Designing a minibinder against a PhoU domain-containing protein

The target is a PhoU domain-containing protein from Hyphomicrobiales: MEHAGDVLDNSLLPLAAKRLKRGLAFSPEGQSDIATMIDRVIANLRTAGALFMTNDPETARQLAAEKAVFRDLETKATQNHFDRMRAGQIESAETSTLHLDVVRDLKRINAHLVSGTAYPVLEREGELLSSRIAGAVE

The starting minibinder is: SRKEAIRKFAFEMPKAVADEIESLLKRARSSDSEDSEDIIILIISKLNDFLDRFDEFAELLSQ

Every structure and outcome described here is a computed prediction, and none rests on a measurement of binding.

1. With the starting binder as the baseline, what do the substitutions Phe54Met and Asp55Asn do? They are predicted to be tolerated, but only an improvement replaces the baseline. Phe54 lies against the target's Phe52, Gly116 and Thr117, whereas methionine settles on its Leu113, and Asn55 loses the aspartate's hydrogen bond to target His112. Fresh nonpolar contact, including binder Pro14 meeting target Phe52, may offset the losses.

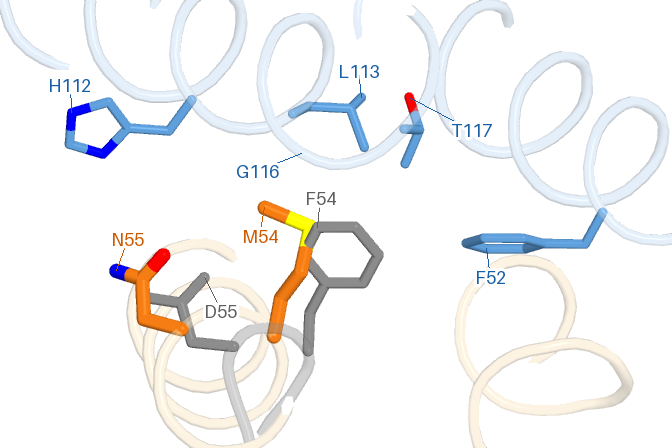
Phe54Met and Asp55Asn, with old side chains in gray, new ones in orange, and target Phe52, His112, Leu113, Gly116 and Thr117 in blue. The close-ups each come from a single predicted structure, whose polar contacts are dashed; only those that persist from model to model count as bonds in the text.

2. What if Asp55Asn comes with Pro14Glu instead? This mutant ranks about level with the baseline. Proline rests on target Leu45 and Gly49; glutamate touches target Ala48 and Phe52 and hydrogen-bonds to the backbone of that same glycine. These contacts may compensate for the bond to target His112, which is again missing.

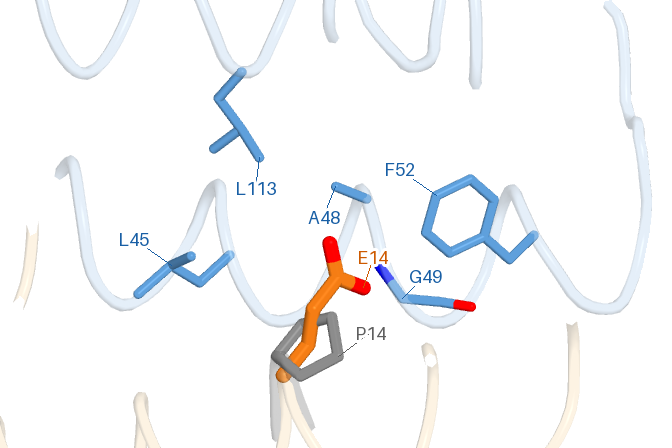
Pro14Glu beside target Leu45, Ala48, Gly49 and Phe52.

3. How does the binder fare with Ala18Asp and Phe54Thr? It is predicted to bind far worse, and cannot be placed reliably on the target. In the baseline, Ala18 fits against target Leu45 and Arg46. Aspartate probably forces a charge into a snug spot, despite the nearby arginine, while threonine offers much less nonpolar surface than phenylalanine. Either could be responsible.

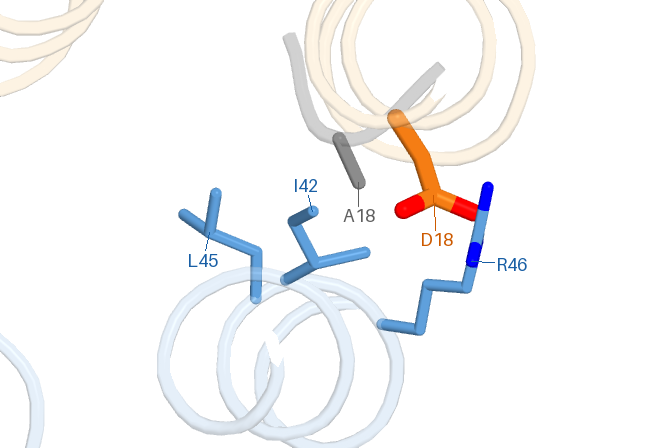
Ala18Asp overlaid on the baseline's pose, with target Ile42, Leu45 and Arg46.

4. Glu22Asp and Ile43Val each remove a single carbon, so what follows? The pair is expected to reduce affinity sharply. Asp22 keeps the glutamate's contact with target Ile42 and salt bridge to target Arg46, but sits near the target's Asp39, which may repel it. Val43 still touches target Ile38, while binder Ile40 and Ile41 lose hold of target Phe26 and Leu98, respectively.

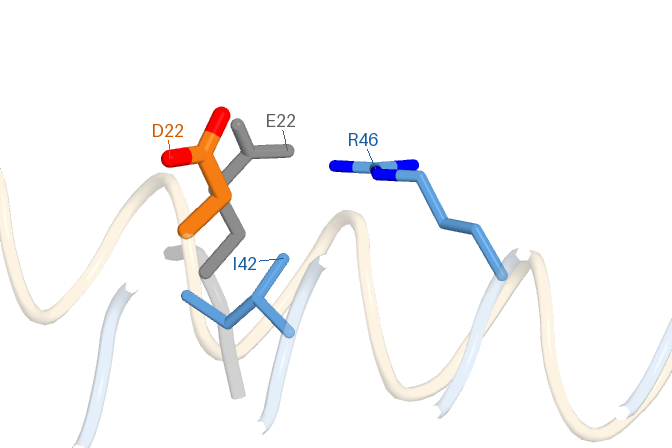
Glu22Asp with target Ile42 and Arg46.

5. What happens when Ile43Val is paired with Ile21Leu? The mutant ranks worse. Position 21 stays on target Ile42 and position 43 on target Ile38, but binder Ile41 parts from target Leu98 and binder Phe50 from target Leu113. Small changes of shape may loosen the wider fit. Ile43Val, shared with the previous mutant, is a suspect, though it has not been tested alone.

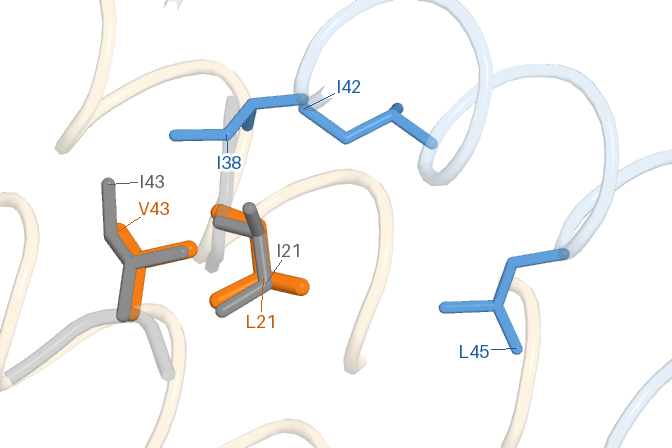
Ile21Leu and Ile43Val with target Ile38, Ile42 and Leu45.

6. Do Phe11Met and Asp19Gln make a difference? Predicted binding hardly changes. The ring of Phe11 covers target Gly49, Ala50 and Met53, while methionine turns to target Phe52. Neutral Gln19 only grazes target Arg46, giving up the aspartate's salt bridge. That bridge may be dispensable because binder Glu22 pairs with the same arginine.

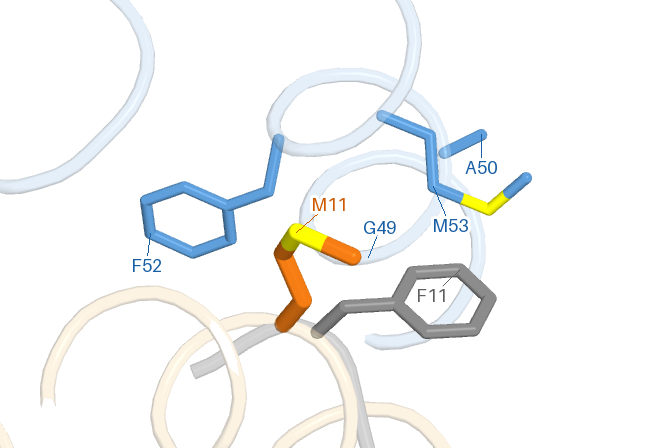
Phe11Met near target Gly49, Ala50, Phe52 and Met53.

7. What should we expect of Ser33Thr with Leu51Phe? The calculation disfavors them. Position 33 only skims the target with either side chain. Phe51 retains the leucine's contacts with target Ile109 and His112 and adds target Leu113, so lost contact does not explain the result. Perhaps the rigid ring fits this spot less comfortably.

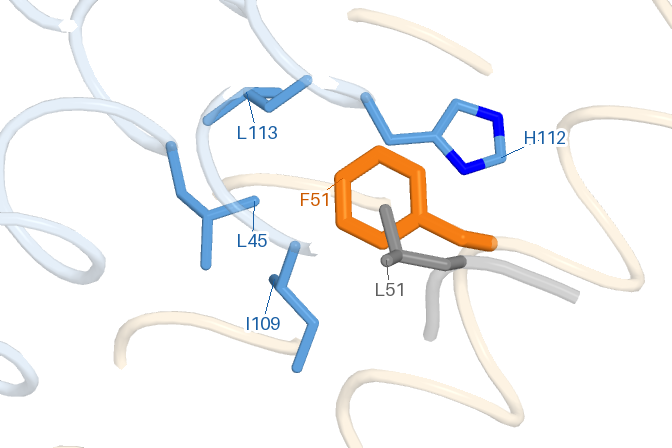
Leu51Phe among target Leu45, Ile109, His112 and Leu113.

8. Where do Leu47Asp and Phe54Tyr leave the design? They are predicted to be severely damaging, and no dependable model of the complex emerges. Leu47 normally nestles against target Val41 and Ile109, where a carboxylate would probably shed water without finding a polar partner. The hydroxyl added at position 54, near target Phe52, could also contribute.

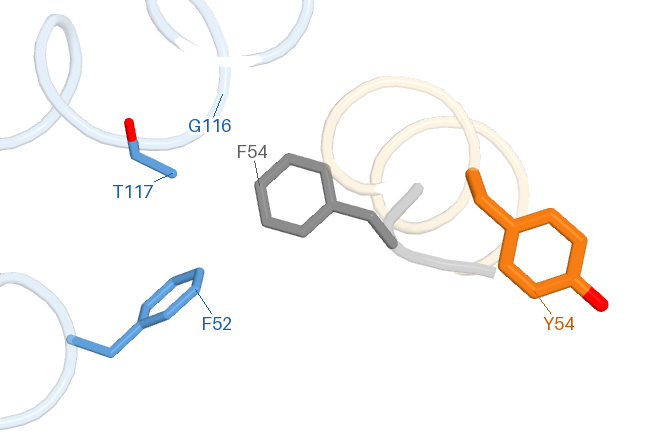
Phe54Tyr overlaid on the baseline's pose, with target Phe52, Gly116 and Thr117.

9. How about Ile21Val together with Asn48His? The ranking is essentially unchanged. Valine preserves the contact with target Ile42. Whereas Asn48 merely brushes target Ile109, histidine leans on it and hydrogen-bonds to target Ser11 and Asp105. The new bonds may do little more than replace bonds to water, or the smaller valine may cancel a gain.

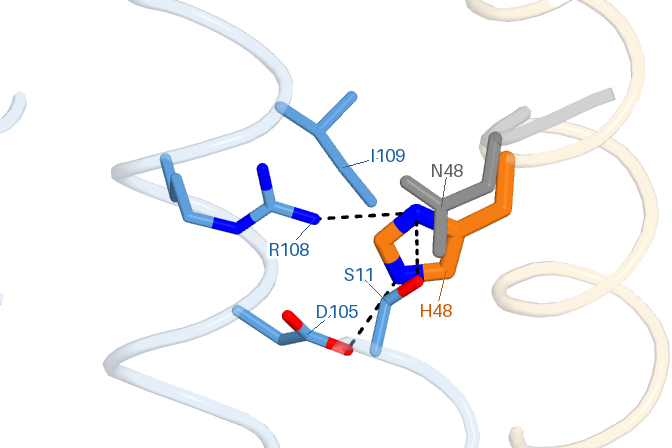
Asn48His with target Ser11, Asp105, Arg108 and Ile109.

10. What comes of Phe11Tyr and Leu47Lys? This mutant ranks far worse, and its position on the target is too uncertain to interpret. Tyrosine adds a hydroxyl to the ring that lay over target Gly49, Ala50 and Met53. The likelier problem is lysine facing target Val41 and Ile109, since charges of both signs at binder position 47 now accompany steep declines.

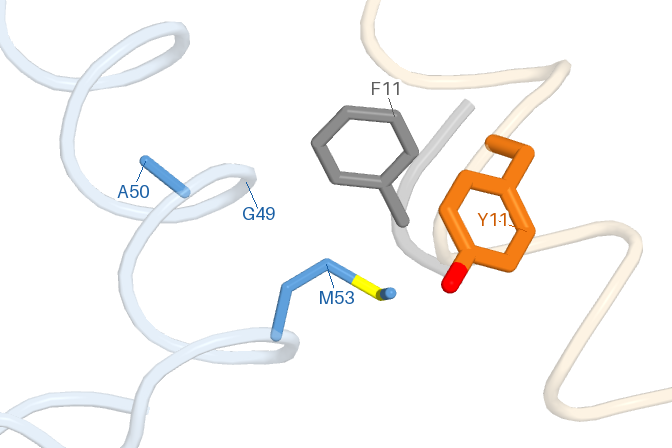
Phe11Tyr overlaid on the baseline's pose, with target Gly49, Ala50 and Met53.

11. Does the picture change with Ala10Val and Glu34Asp? Expected affinity stays about the same. Valine meets target Phe52 just as alanine does, and position 34 remains peripheral, skimming target Ala25 instead of Arg22. Elsewhere the binder gains contacts with target Ile109 and Leu113 and loses some with target Leu98, changes that may balance out.

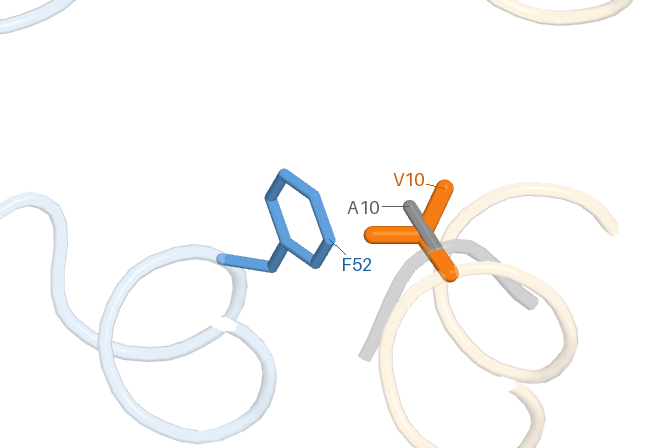
Ala10Val beside target Phe52.

12. What is the effect of replacing two acids through Glu37Ser and Asp38Thr? The pair is predicted to be tolerated. Glu37 stretches across target Leu24, Phe26 and Leu98; the shorter serine keeps only the phenylalanine but hydrogen-bonds to its backbone. Thr38 finds target Leu20, where aspartate had no lasting partner. It looks like an even exchange.

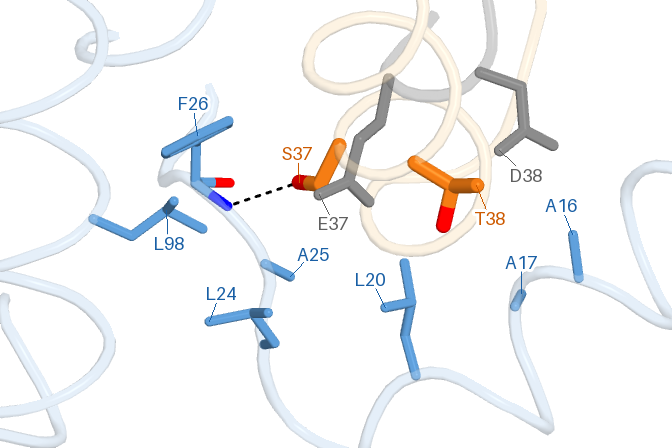
Glu37Ser and Asp38Thr near target Leu20, Leu24, Phe26 and Leu98.

13. How do Ala10Ile and Leu25Asn compare with the baseline? They rank about the same, so the starting design still stands. Ile10 remains on target Phe52. Leu25 lies against target Ala35, Ile38 and Asp39, and asparagine still touches the first two while hydrogen-bonding to the alanine's backbone and to the aspartate. A polar group is probably acceptable here because it finds partners.

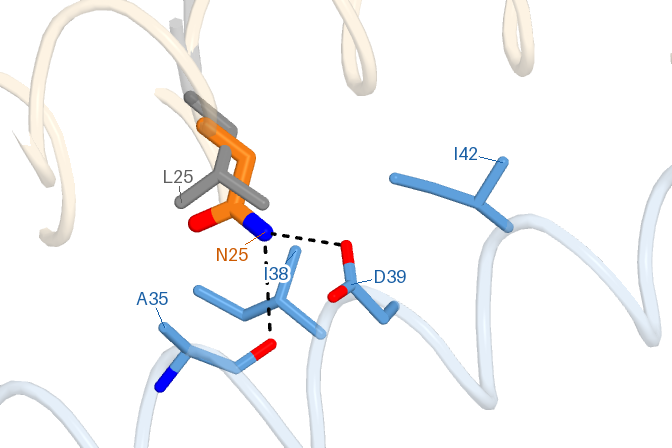
Leu25Asn with target Ala35, Ile38, Asp39 and Ile42.

14. What do Ala10Leu and Ala58Leu bring? They are expected to enhance affinity, and this mutant becomes the baseline. Leu10 keeps the contact with target Phe52. Ala58 had no consistent partner, but leucine reaches target Phe52 and Gly116, while binder Phe54 shifts from that glycine to target Leu113. Since mutants with valine or isoleucine at position 10 brought no gain, added nonpolar coverage from Leu58 is a plausible cause, although neither leucine is tested alone.

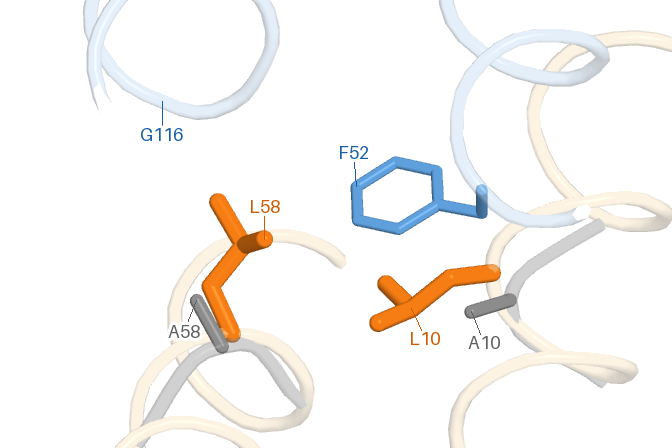
Ala10Leu and Ala58Leu with target Phe52 and Gly116.

15. On this new baseline, how do Ser33Leu and Leu47Val perform? The mutant is predicted to bind much worse. Unlike the serine, Leu33 engages the target, at Phe26, Ser27, Pro28 and Gln31. Val47 keeps target Ile109 but no longer reaches target Val41. A gap in the middle of the interface may cost more than contact at the rim repays, though Leu33 could itself be unhelpful.

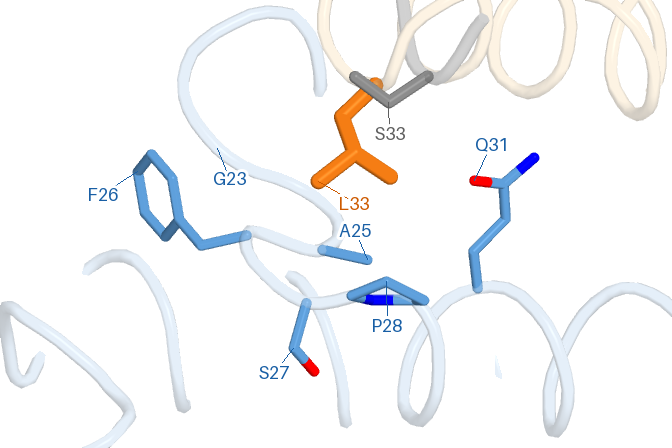
Ser33Leu near target Phe26, Ser27, Pro28 and Gln31.

16. What about Pro14Arg with Leu61Ile? They are strongly disfavored by the calculation, which yields no trustworthy arrangement of the two chains. Leu61 has no regular contact with the target, so suspicion falls on position 14, which faces target Leu45 and Gly49. Glutamate was tolerated there, suggesting that the difficulty is arginine's greater length or its positive charge.

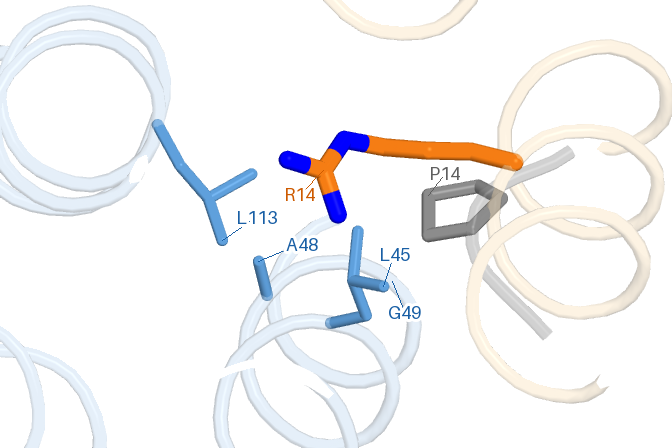
Pro14Arg overlaid on the baseline's pose, with target Leu45, Ala48, Gly49 and Leu113.

17. How does the design respond to Phe11Pro and Glu34Asp? It ranks about level with the baseline, which is retained. Proline keeps the contact with target Met53 and trades target Gly49 for Phe52, while position 34 stays clear of the interface. Proline often disturbs helices, but new contacts may compensate: binder Val17 meets target Leu45, and binder Asp38 forms a salt bridge with target Lys21.

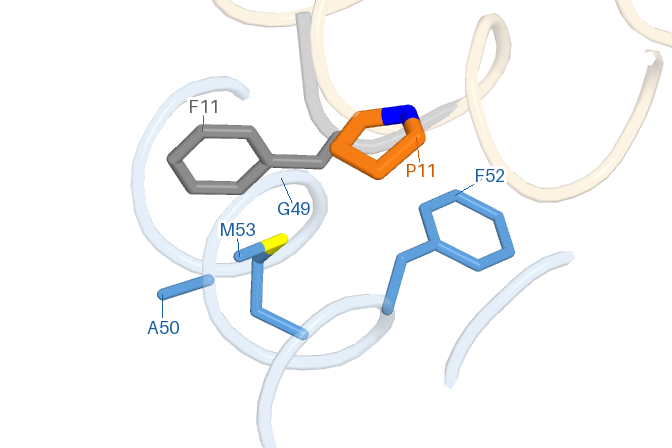
Phe11Pro with target Gly49, Ala50, Phe52 and Met53.

18. What results from Pro14Thr and Phe54Leu? The pair is predicted to be advantageous and is carried into the baseline. Thr14 sits on target Leu45 and Gly49 as proline did, and Leu54 keeps target Phe52 and Thr117 while releasing Leu113. Binder Val17, Ile40 and Leu51 gain contacts with target Leu45, Ile38 and Leu113, respectively. Removing a helical proline, trimming a bulky ring, or both may let the helices settle more closely.

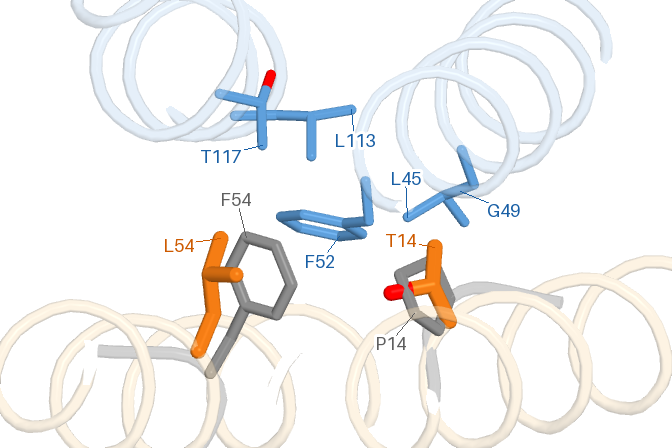
Pro14Thr and Phe54Leu with target Leu45, Gly49, Phe52, Leu113 and Thr117.

19. Do Glu37Asn and Asn48Gln shift the balance? Predicted binding is much the same, and neither substitution is kept. Asn37 holds target Phe26 but loses target Leu98. Gln48 gives up the asparagine's hydrogen bond to target Arg108 and rests on target Ile109. As earlier mutants suggested, both positions seem to accept several polar side chains.

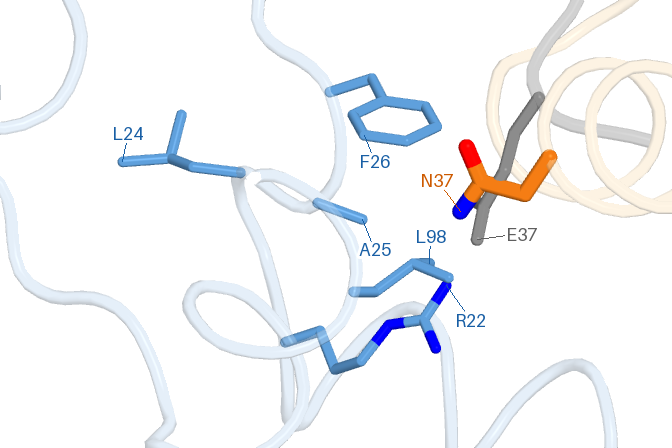
Glu37Asn near target Arg22, Leu24, Phe26 and Leu98.

The best design overall carries Ala10Leu, Pro14Thr, Phe54Leu and Ala58Leu, ranks better than the start, and has a confidently modelled interface: SRKEAIRKFLFEMTKAVADEIESLLKRARSSDSEDSEDIIILIISKLNDFLDRLDEFLELLSQ

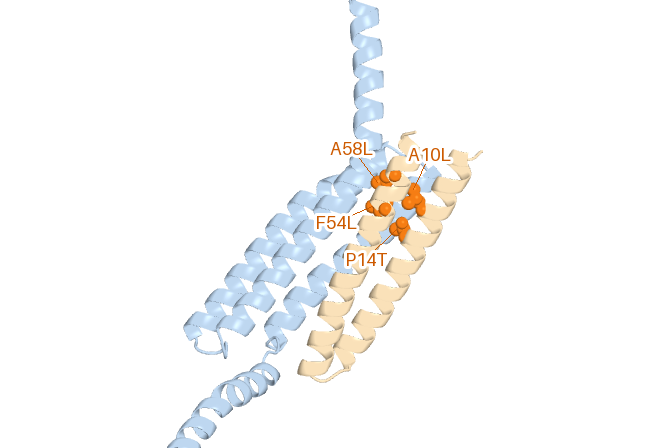
The final complex, with the target in pale blue, the binder in pale orange and the side chains that differ from the start as orange spheres.

What, then, does this target want from a binder? The predictions favor two helices presenting a continuous, largely aliphatic face. Binder Ile21, Ile40, Ile43, Ile44, Leu47 and Leu51 cover a nonpolar strip that includes target Ile38, Val41, Ile42, Leu106, Ile109 and Leu113. Leucine at position 47 has the strongest support, because every mutant replacing it ranks far worse, although each also carries a second substitution. Around target Phe52, Gly116 and Thr117, the calculation favors leucines at binder positions 10, 54 and 58, together with compact Thr14 and Ala18 over target Leu45.

Beside this strip, the favored design pairs binder Glu22 and Asp19 with target Arg46, and binder Arg29 with target Asp39. Glutamate's reach appears worth keeping at position 22, whereas binder positions 19, 25, 34, 37, 48 and 55 are predicted to tolerate polar replacements.

The predictions argue against charge or a shorter side chain at binder position 47 and, less certainly, against aspartate at 18 or 22, arginine at 14, valine at 43 and phenylalanine at 51. Extra hydrogen bonds and rim contacts bring no evident gain in these mutants. What the calculation favors is preserving the close nonpolar fit at the center and extending it with side chains of suitable size.